The target was a thioesterase domain-containing protein.

Target sequence: MAAEAPQFNLIGYSYGSLLAAQTAWSYARNGHPVDHLVLIGSPIDGDFLSDLKRHRLIRKTSVIDLTQYGDPIHAGMTQAELMEAAPQLGKQFVAGKGEGHFYYAHVVKDSPKRWAALAKQVVAEGLQ

Starting minibinder: MILSPSPIADADEEDAEYVIKDDDGLEVYVYRLDDDDDELALKIRTPESKPIPVIIIFSFSSLL

The two are predicted to dock like this:
Amino acid sequence: MAAEAPQFNLIGYSYGSLLAAQTAWSYARNGHPVDHLVLIGSPIDGDFLSDLKRHRLIRKTSVIDLTQYGDPIHAGMTQAELMEAAPQLGKQFVAGKGEGHFYYAHVVKDSPKRWAALAKQVVAEGLQ
Amino acid sequence: MILSPSPIADADEEDAEYVIKDDDGLEVYVYRLDDDDDELALKIRTPESKPIPVIIIFSFSSLL
């Protein structure tokens, strides 16, 4: 009850980020606040992202792109860009080496360190 | 839909496939949702608050 009042937070990775974004939008349009929306490795289009960031009831929207790891996906991309990324995504998926888009999704030797780092990054956005 | 973080928030921590703990009191519990490597869920606990039911659902096949 004290200072740790529950937040309502939505977090999604890849396709799950689109579902999280749509959920946040639906809640906000219906008058229900969302404290944090976190989009990881997200192909969300730029107009929808702008709408989410402008909505008064979506208090903080955070984007964690994975482009530094070779992900051909980024938040704000167009559908054409997403279609162009599909061959590289397929190669990364089949390789199974935790490359690019799959940096956190594939289970590799470094996964424990990667998962801990992601968790720290998410918590640093202020989620509780 | 991924609107239901409750199942992972309620998941028994002894059932986690991986557990990572660091010096700052951060704990990460990793659950396999499917035999597929791209469907994992993470539950994050910190020392400052109640367990945070963070569900990071990795679903590549639906993206394409």

None of these binders was made or assayed; all structures and binding effects are predictions.

The first candidate introduced Y18->F, L42->A and I52->R into the starting binder. Y18 and L42 had rested on target W115, and I52 on target Q128. Together, the substitutions sharply lowered predicted affinity, so the start remained the running best. No reliable pose emerged, although shrinking L42 may have uncovered the tryptophan.

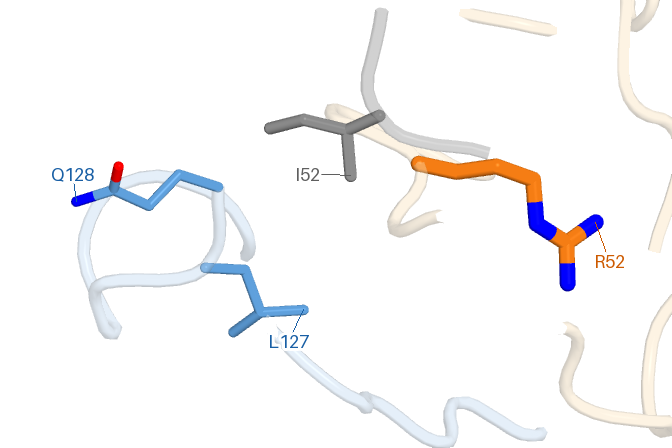
I52->R near target L127 and Q128, overlaid on the earlier pose, with the old side chain gray, the new orange and target residues blue. These views use one predicted model apiece and draw its polar contacts as dashes; only those that persist from model to model count as bonds in the text.

Next came M1->N, D22->Y and L63->N. M1 had no lasting contact, D22 formed a salt bridge with target K120, and L63 skimmed the surface. The binder's predicted grip was loosened. Y22 met target P112 and A116 and hydrogen-bonded to the former's backbone, perhaps too little to repay the lost charge pair.

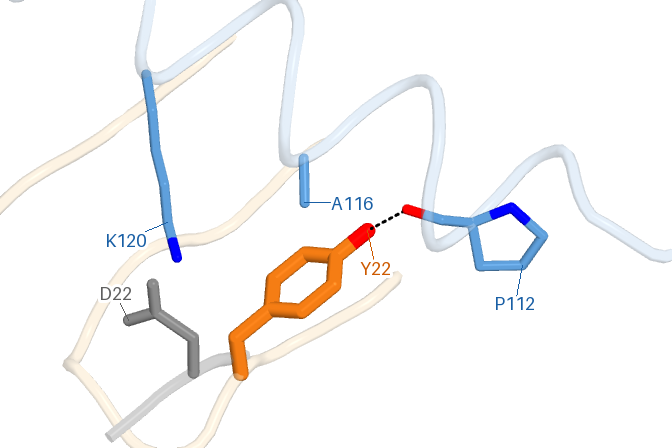
D22->Y with target P112, A116 and K120.

I2->E, I52->V and L64->Y changed a free loop residue, the contact with target Q128 and a lightly touching tail, respectively. Where these were made, predicted affinity was roughly preserved. V52 let go while Y64 replaced binder F60 against target F93, possibly an even trade. The running best stood.

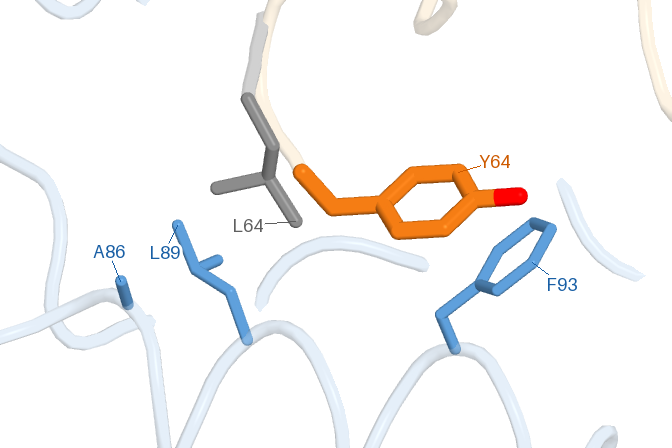
L64->Y with target A86, L89 and F93.

Y18->R, D22->H and I57->L replaced the partners of target W115 and K120, plus a residue grazing target Y13 and G16. They made the design bind far worse in the prediction. The pose was too uncertain to interpret, though a charge at binder position 18 may suit the tryptophan poorly.

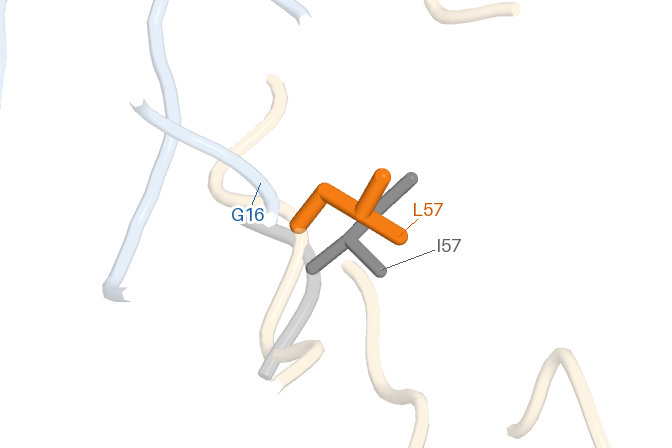
I57->L beside target G16.

A candidate with D22->W and S62->I was built from the running best, in which D22 paired with target K120 and S62 touched target Y15. It was predicted to be much the weaker binder. It could not be placed reliably; exchanging a salt bridge for a bulky ring is one possible cause.

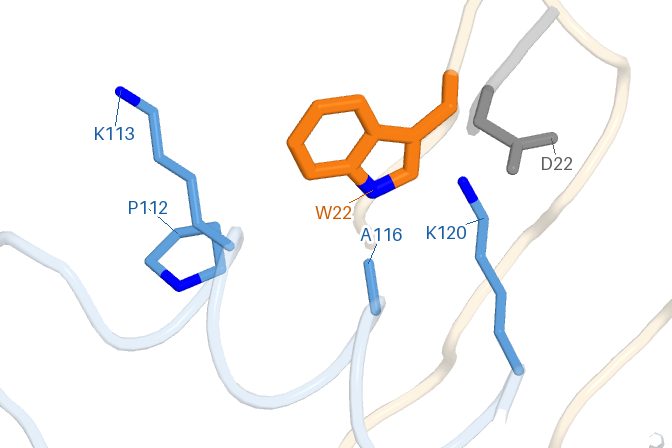
D22->W with target P112, K113, A116 and K120.

The next change was D38->S, E48->L and F60->Y. D38 and F60 had shared target F93, F60 also met target F102, and E48 was free. The predicted hold was neither appreciably tighter nor looser, and nothing was kept. S38 lost contact, while Y60 retained both rings and added target A105, suggesting that either aromatic residue fitted.

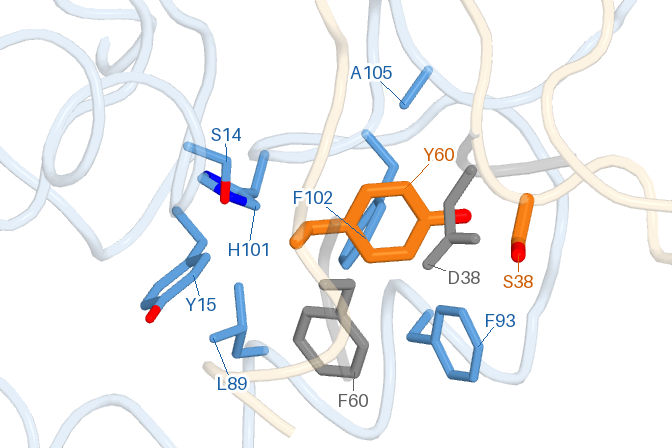
F60->Y and D38->S around target F93, F102 and A105.

I2->L, Y18->V and S62->D altered the unengaged I2 and the partners of target W115 and Y15. They left predicted affinity about unchanged and were not retained. V18 and D62 kept those contacts, and L2 brushed target T23. A small hydrophobic side chain apparently could stand in for binder Y18.

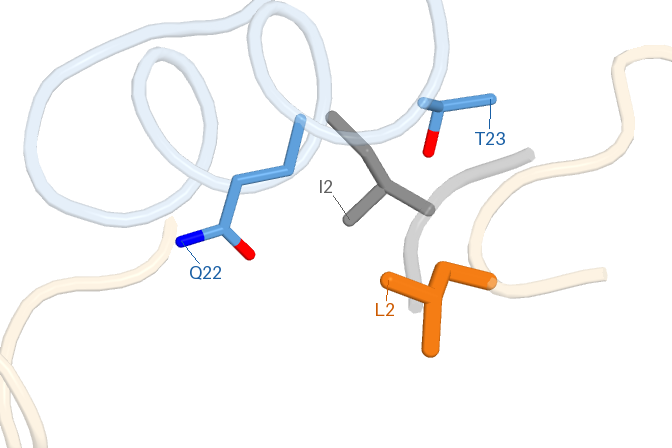
I2->L near target Q22 and T23, with the old binder overlaid on the new pose.

The binder was then altered by L3->E, at a position without stable contact, and Y18->E, against target W115. Its modelled grip weakened. E18 only grazed target P112 and W115, and the pose moved, probably because a carboxylate covers a nonpolar patch poorly.

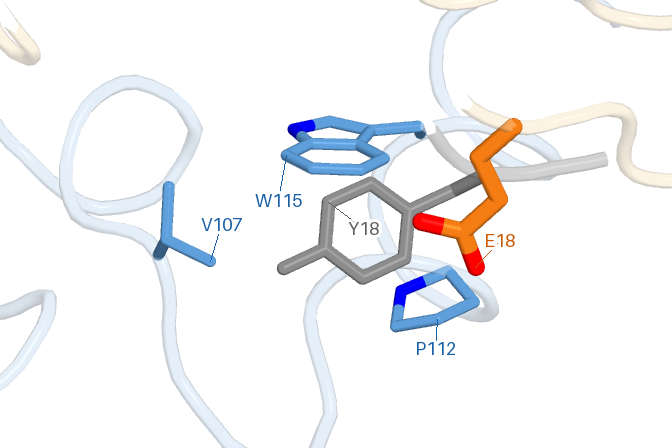
Y18->E with target V107, P112 and W115.

E13->D, L40->R and P51->R followed; of the old residues, only L40 had a steady partner, target W115. Predicted affinity climbed, and all three entered the running best. R40 lay against target V107 and W115, R51 brushed target Q128, and D13 stayed free. Arginine's long chain and flat cationic tip suit a tryptophan surface, but no candidate isolated that contribution.

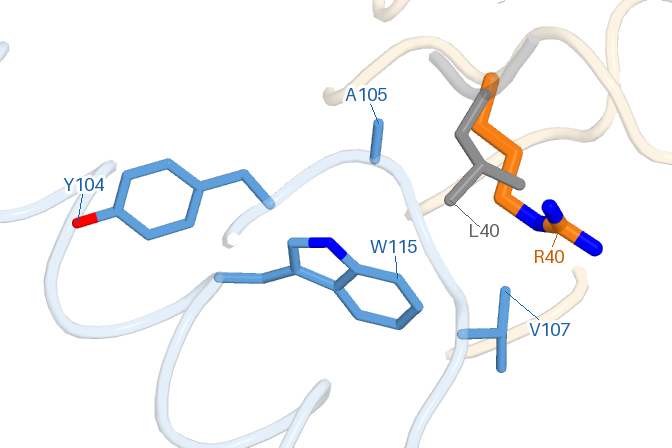
L40->R with target Y104, A105, V107 and W115.

Before I20->L, I57->F and F58->L, binder I20 touched target P112, while I57 and F58 only grazed target Y13. The candidate was predicted to bind much as before and was set aside. L20 kept its partner, F57 remained peripheral, and L58 settled on target Y13, Y104 and A105. These hydrophobic exchanges seemed tolerated.

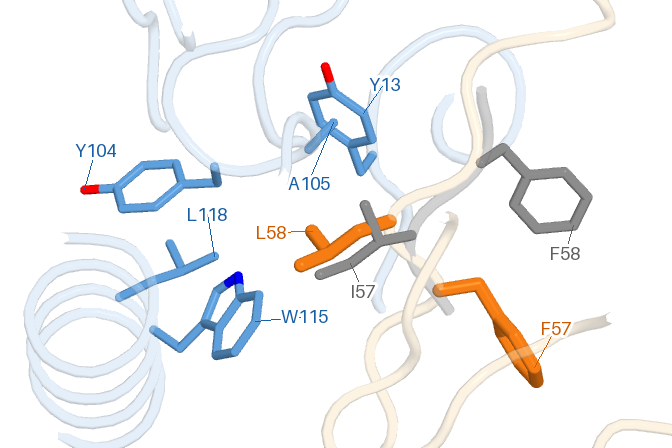
F58->L and I57->F near target Y13, Y104 and A105, with the old binder overlaid on the new pose.

Another candidate combined S49->T, P53->N and S61->P. S49 had touched target Q128, P53 had touched target L127, and S61 was unengaged. It was the stronger binder by prediction and became the running best. N53 hydrogen-bonded to target N9 and met target I11, P61 reached target F93, and T49 eased away. Removing a strand proline may have helped, although the three effects were not separated.

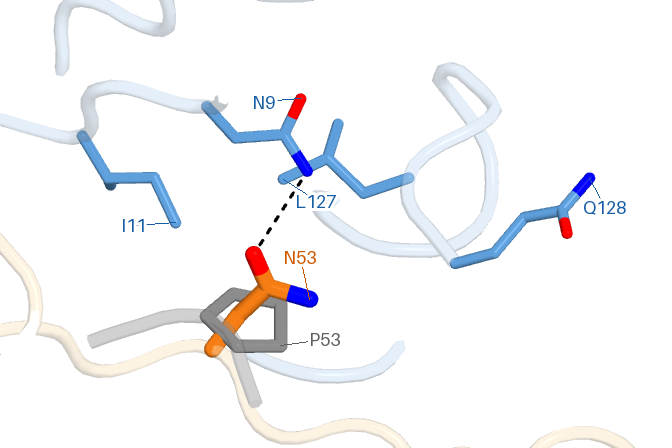
P53->N with target N9, I11, L127 and Q128.

R51->L and S59->I came next. R51 had hydrogen-bonded to the target's E4 backbone and leaned on its P6 and Q128; S59 touched target A105. The computed hold was far looser. In a shifted pose, I59 met target Y13, F102 and A105, but L51 disengaged. Losing the arginine's polar anchor plausibly outweighed the gains.

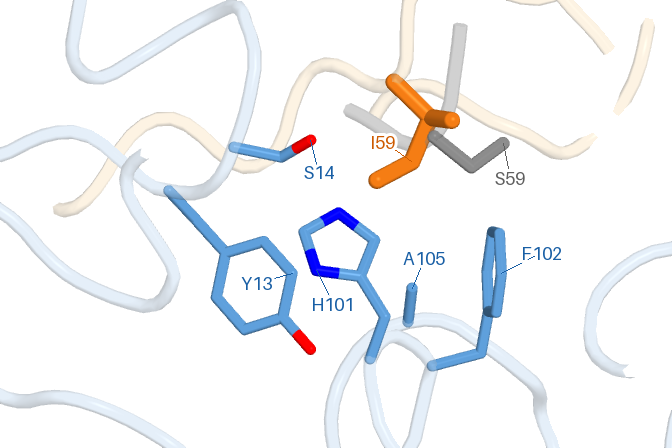
S59->I near target Y13, F102 and A105, with the old binder overlaid on the new pose.

V28->E and R40->I replaced a valine grazing target A116 and A119 and the arginine on target V107 and W115. The pair greatly lowered predicted affinity. Binder I40 kept only the tryptophan, while E28 met target W115 and A119 and hydrogen-bonded to the target's A116 backbone. Burying an acid there probably cost more than that bond returned.

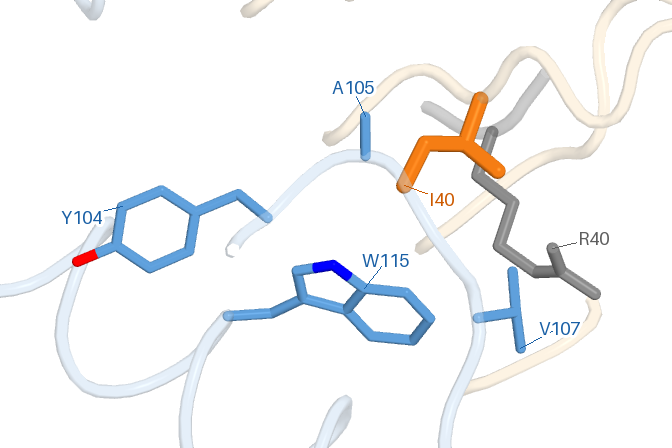
R40->I with target Y104, A105, V107 and W115.

The binder was next altered by L3->S, N53->L and V54->P. L3 had rested on target A20, N53 engaged target N9 and I11, and V54 brushed the latter. Its predicted grip slackened greatly. S3 detached, L53 met target L127 without the hydrogen bond, and P54 stayed marginal. Proline, lacking a backbone NH, may also have disturbed the strand.

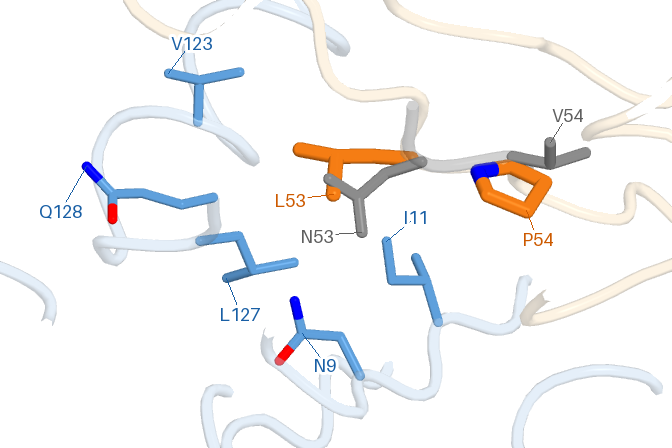
N53->L and V54->P near target N9, I11 and L127.

F58->L and L64->R changed residues that now lay on target Y15 and skimmed target L82, respectively. With these, predicted affinity fell. The pose shifted, L58 made backbone hydrogen bonds with target Y15 and G16, and R64 found no partner. Contacts were both gained and lost elsewhere, leaving the decline unexplained.

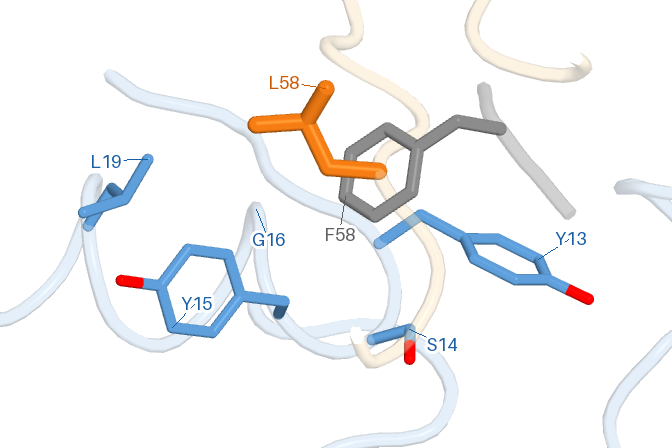
F58->L near target Y13, Y15 and G16.

R40->E, I44->V and F58->M replaced the partners of target V107/W115, A119 and Y15, respectively. They made predicted binding far worse. The binder moved; V44 kept its contact and M58 paired with the target backbone at Y15 and G16, but E40 left the tryptophan. The charge reversal was a plausible, unproven cause.

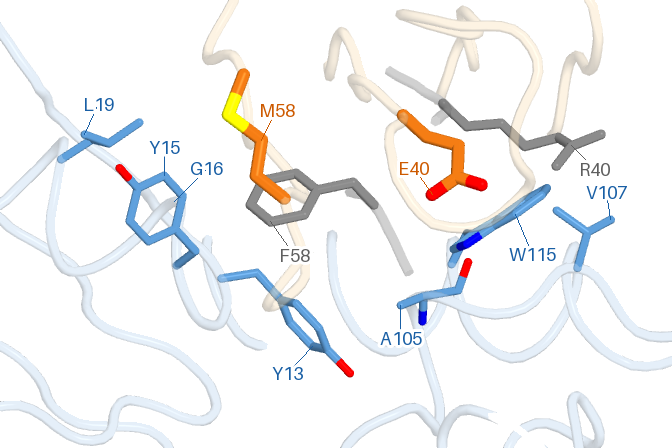
F58->M and R40->E with target Y15, G16, V107 and W115.

The I57->V and S59->M candidate came from the same running best, where I57 lay against target Y13, Y104 and A105, and S59 shared that alanine. It was predicted to be the weaker binder. In an altered pose, V57 retained only target Y13, and M59 scarcely reached target F102 and A105. Valine was perhaps too short for this site.

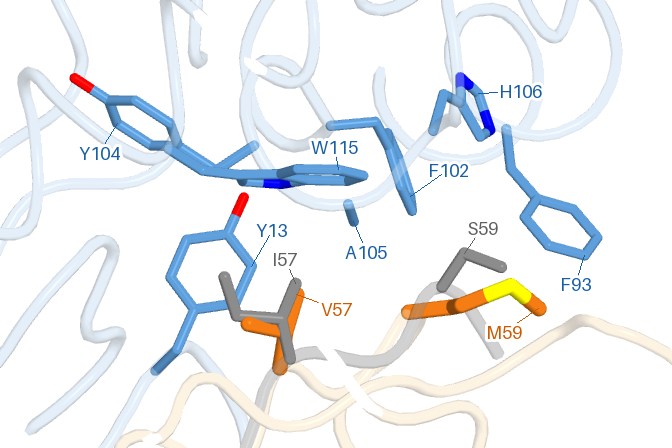
S59->M and I57->V near target Y13, F102, Y104 and A105.

Then came T46->N and F58->I. T46 had touched target V123 and Q128, and F58 target Y15. The predicted hold was tighter, and both joined the running best. The pose shifted: N46 hydrogen-bonded to the target's Q128 backbone, I58 paired with its backbone at Y15 and G16, and the binder's N-terminus engaged target T23. Similar pairing had appeared in weaker candidates with L58 or M58, so it seemed insufficient alone. Isoleucine's preference for strands, or the N46 bond, may have mattered.

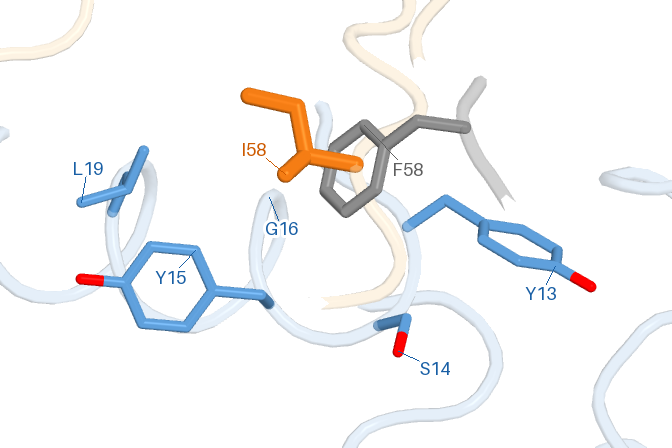
F58->I near target Y13, Y15 and G16.

Y18->D and S59->V replaced the ring on target W115 and a serine that touched target F102 and made a backbone hydrogen bond to target S14. They lowered predicted affinity. V59 kept only the phenylalanine contact, and D18 merely brushed target P112, again suggesting that binder position 18 tolerated charge poorly.

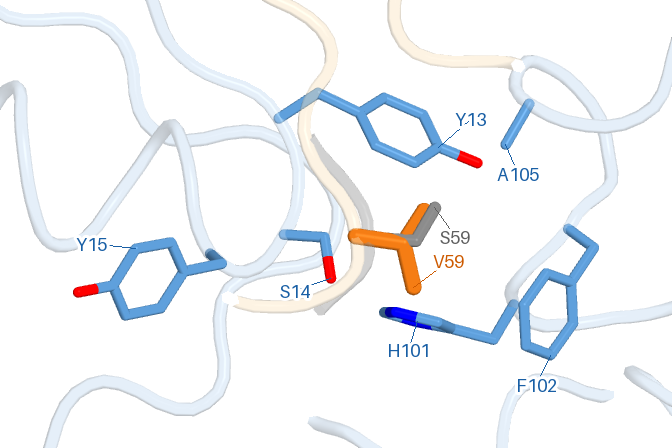
S59->V near target S14, H101 and F102.

The best design overall, predicted to bind far better than the start, carried E13->D, L40->R, T46->N, S49->T, P51->R, P53->N, F58->I and S61->P.

Its sequence: MILSPSPIADADDEDAEYVIKDDDGLEVYVYRLDDDDDERALKIRNPETKRINVIIIISFPSLL

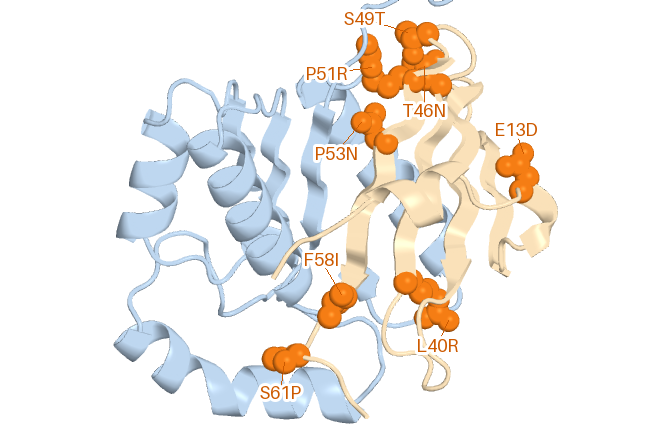
The whole final complex, with the target pale blue, the binder pale orange and substituted side chains as orange spheres.

The predictions favored a binder strand paired with the target's backbone: I56 with target I11 and Y13, and I58 with target Y15 and G16. Hydrophobic side chains supported it, with I55 on target I11, I40 and L118, I57 on target Y13 and A105, and aromatic F60 on target F93 and F102. Binder Y18, V30 and L42 covered target W115, flanked by nonpolar I20 and I44.

Polar binder residues were favored near the target's termini: N46 and T49 at target Q128, R51 at the target's A5 backbone, and N53 at target N9. An acid, finally binder D24, paired with target K120.

The predictions disfavored candidates with charge at binder position 18, acid at 28, proline at 54, rings at 22, larger nonpolar residues at 59, or replacements for R40 and R51. Because substitutions always came in groups, each of these preferences remains an inference.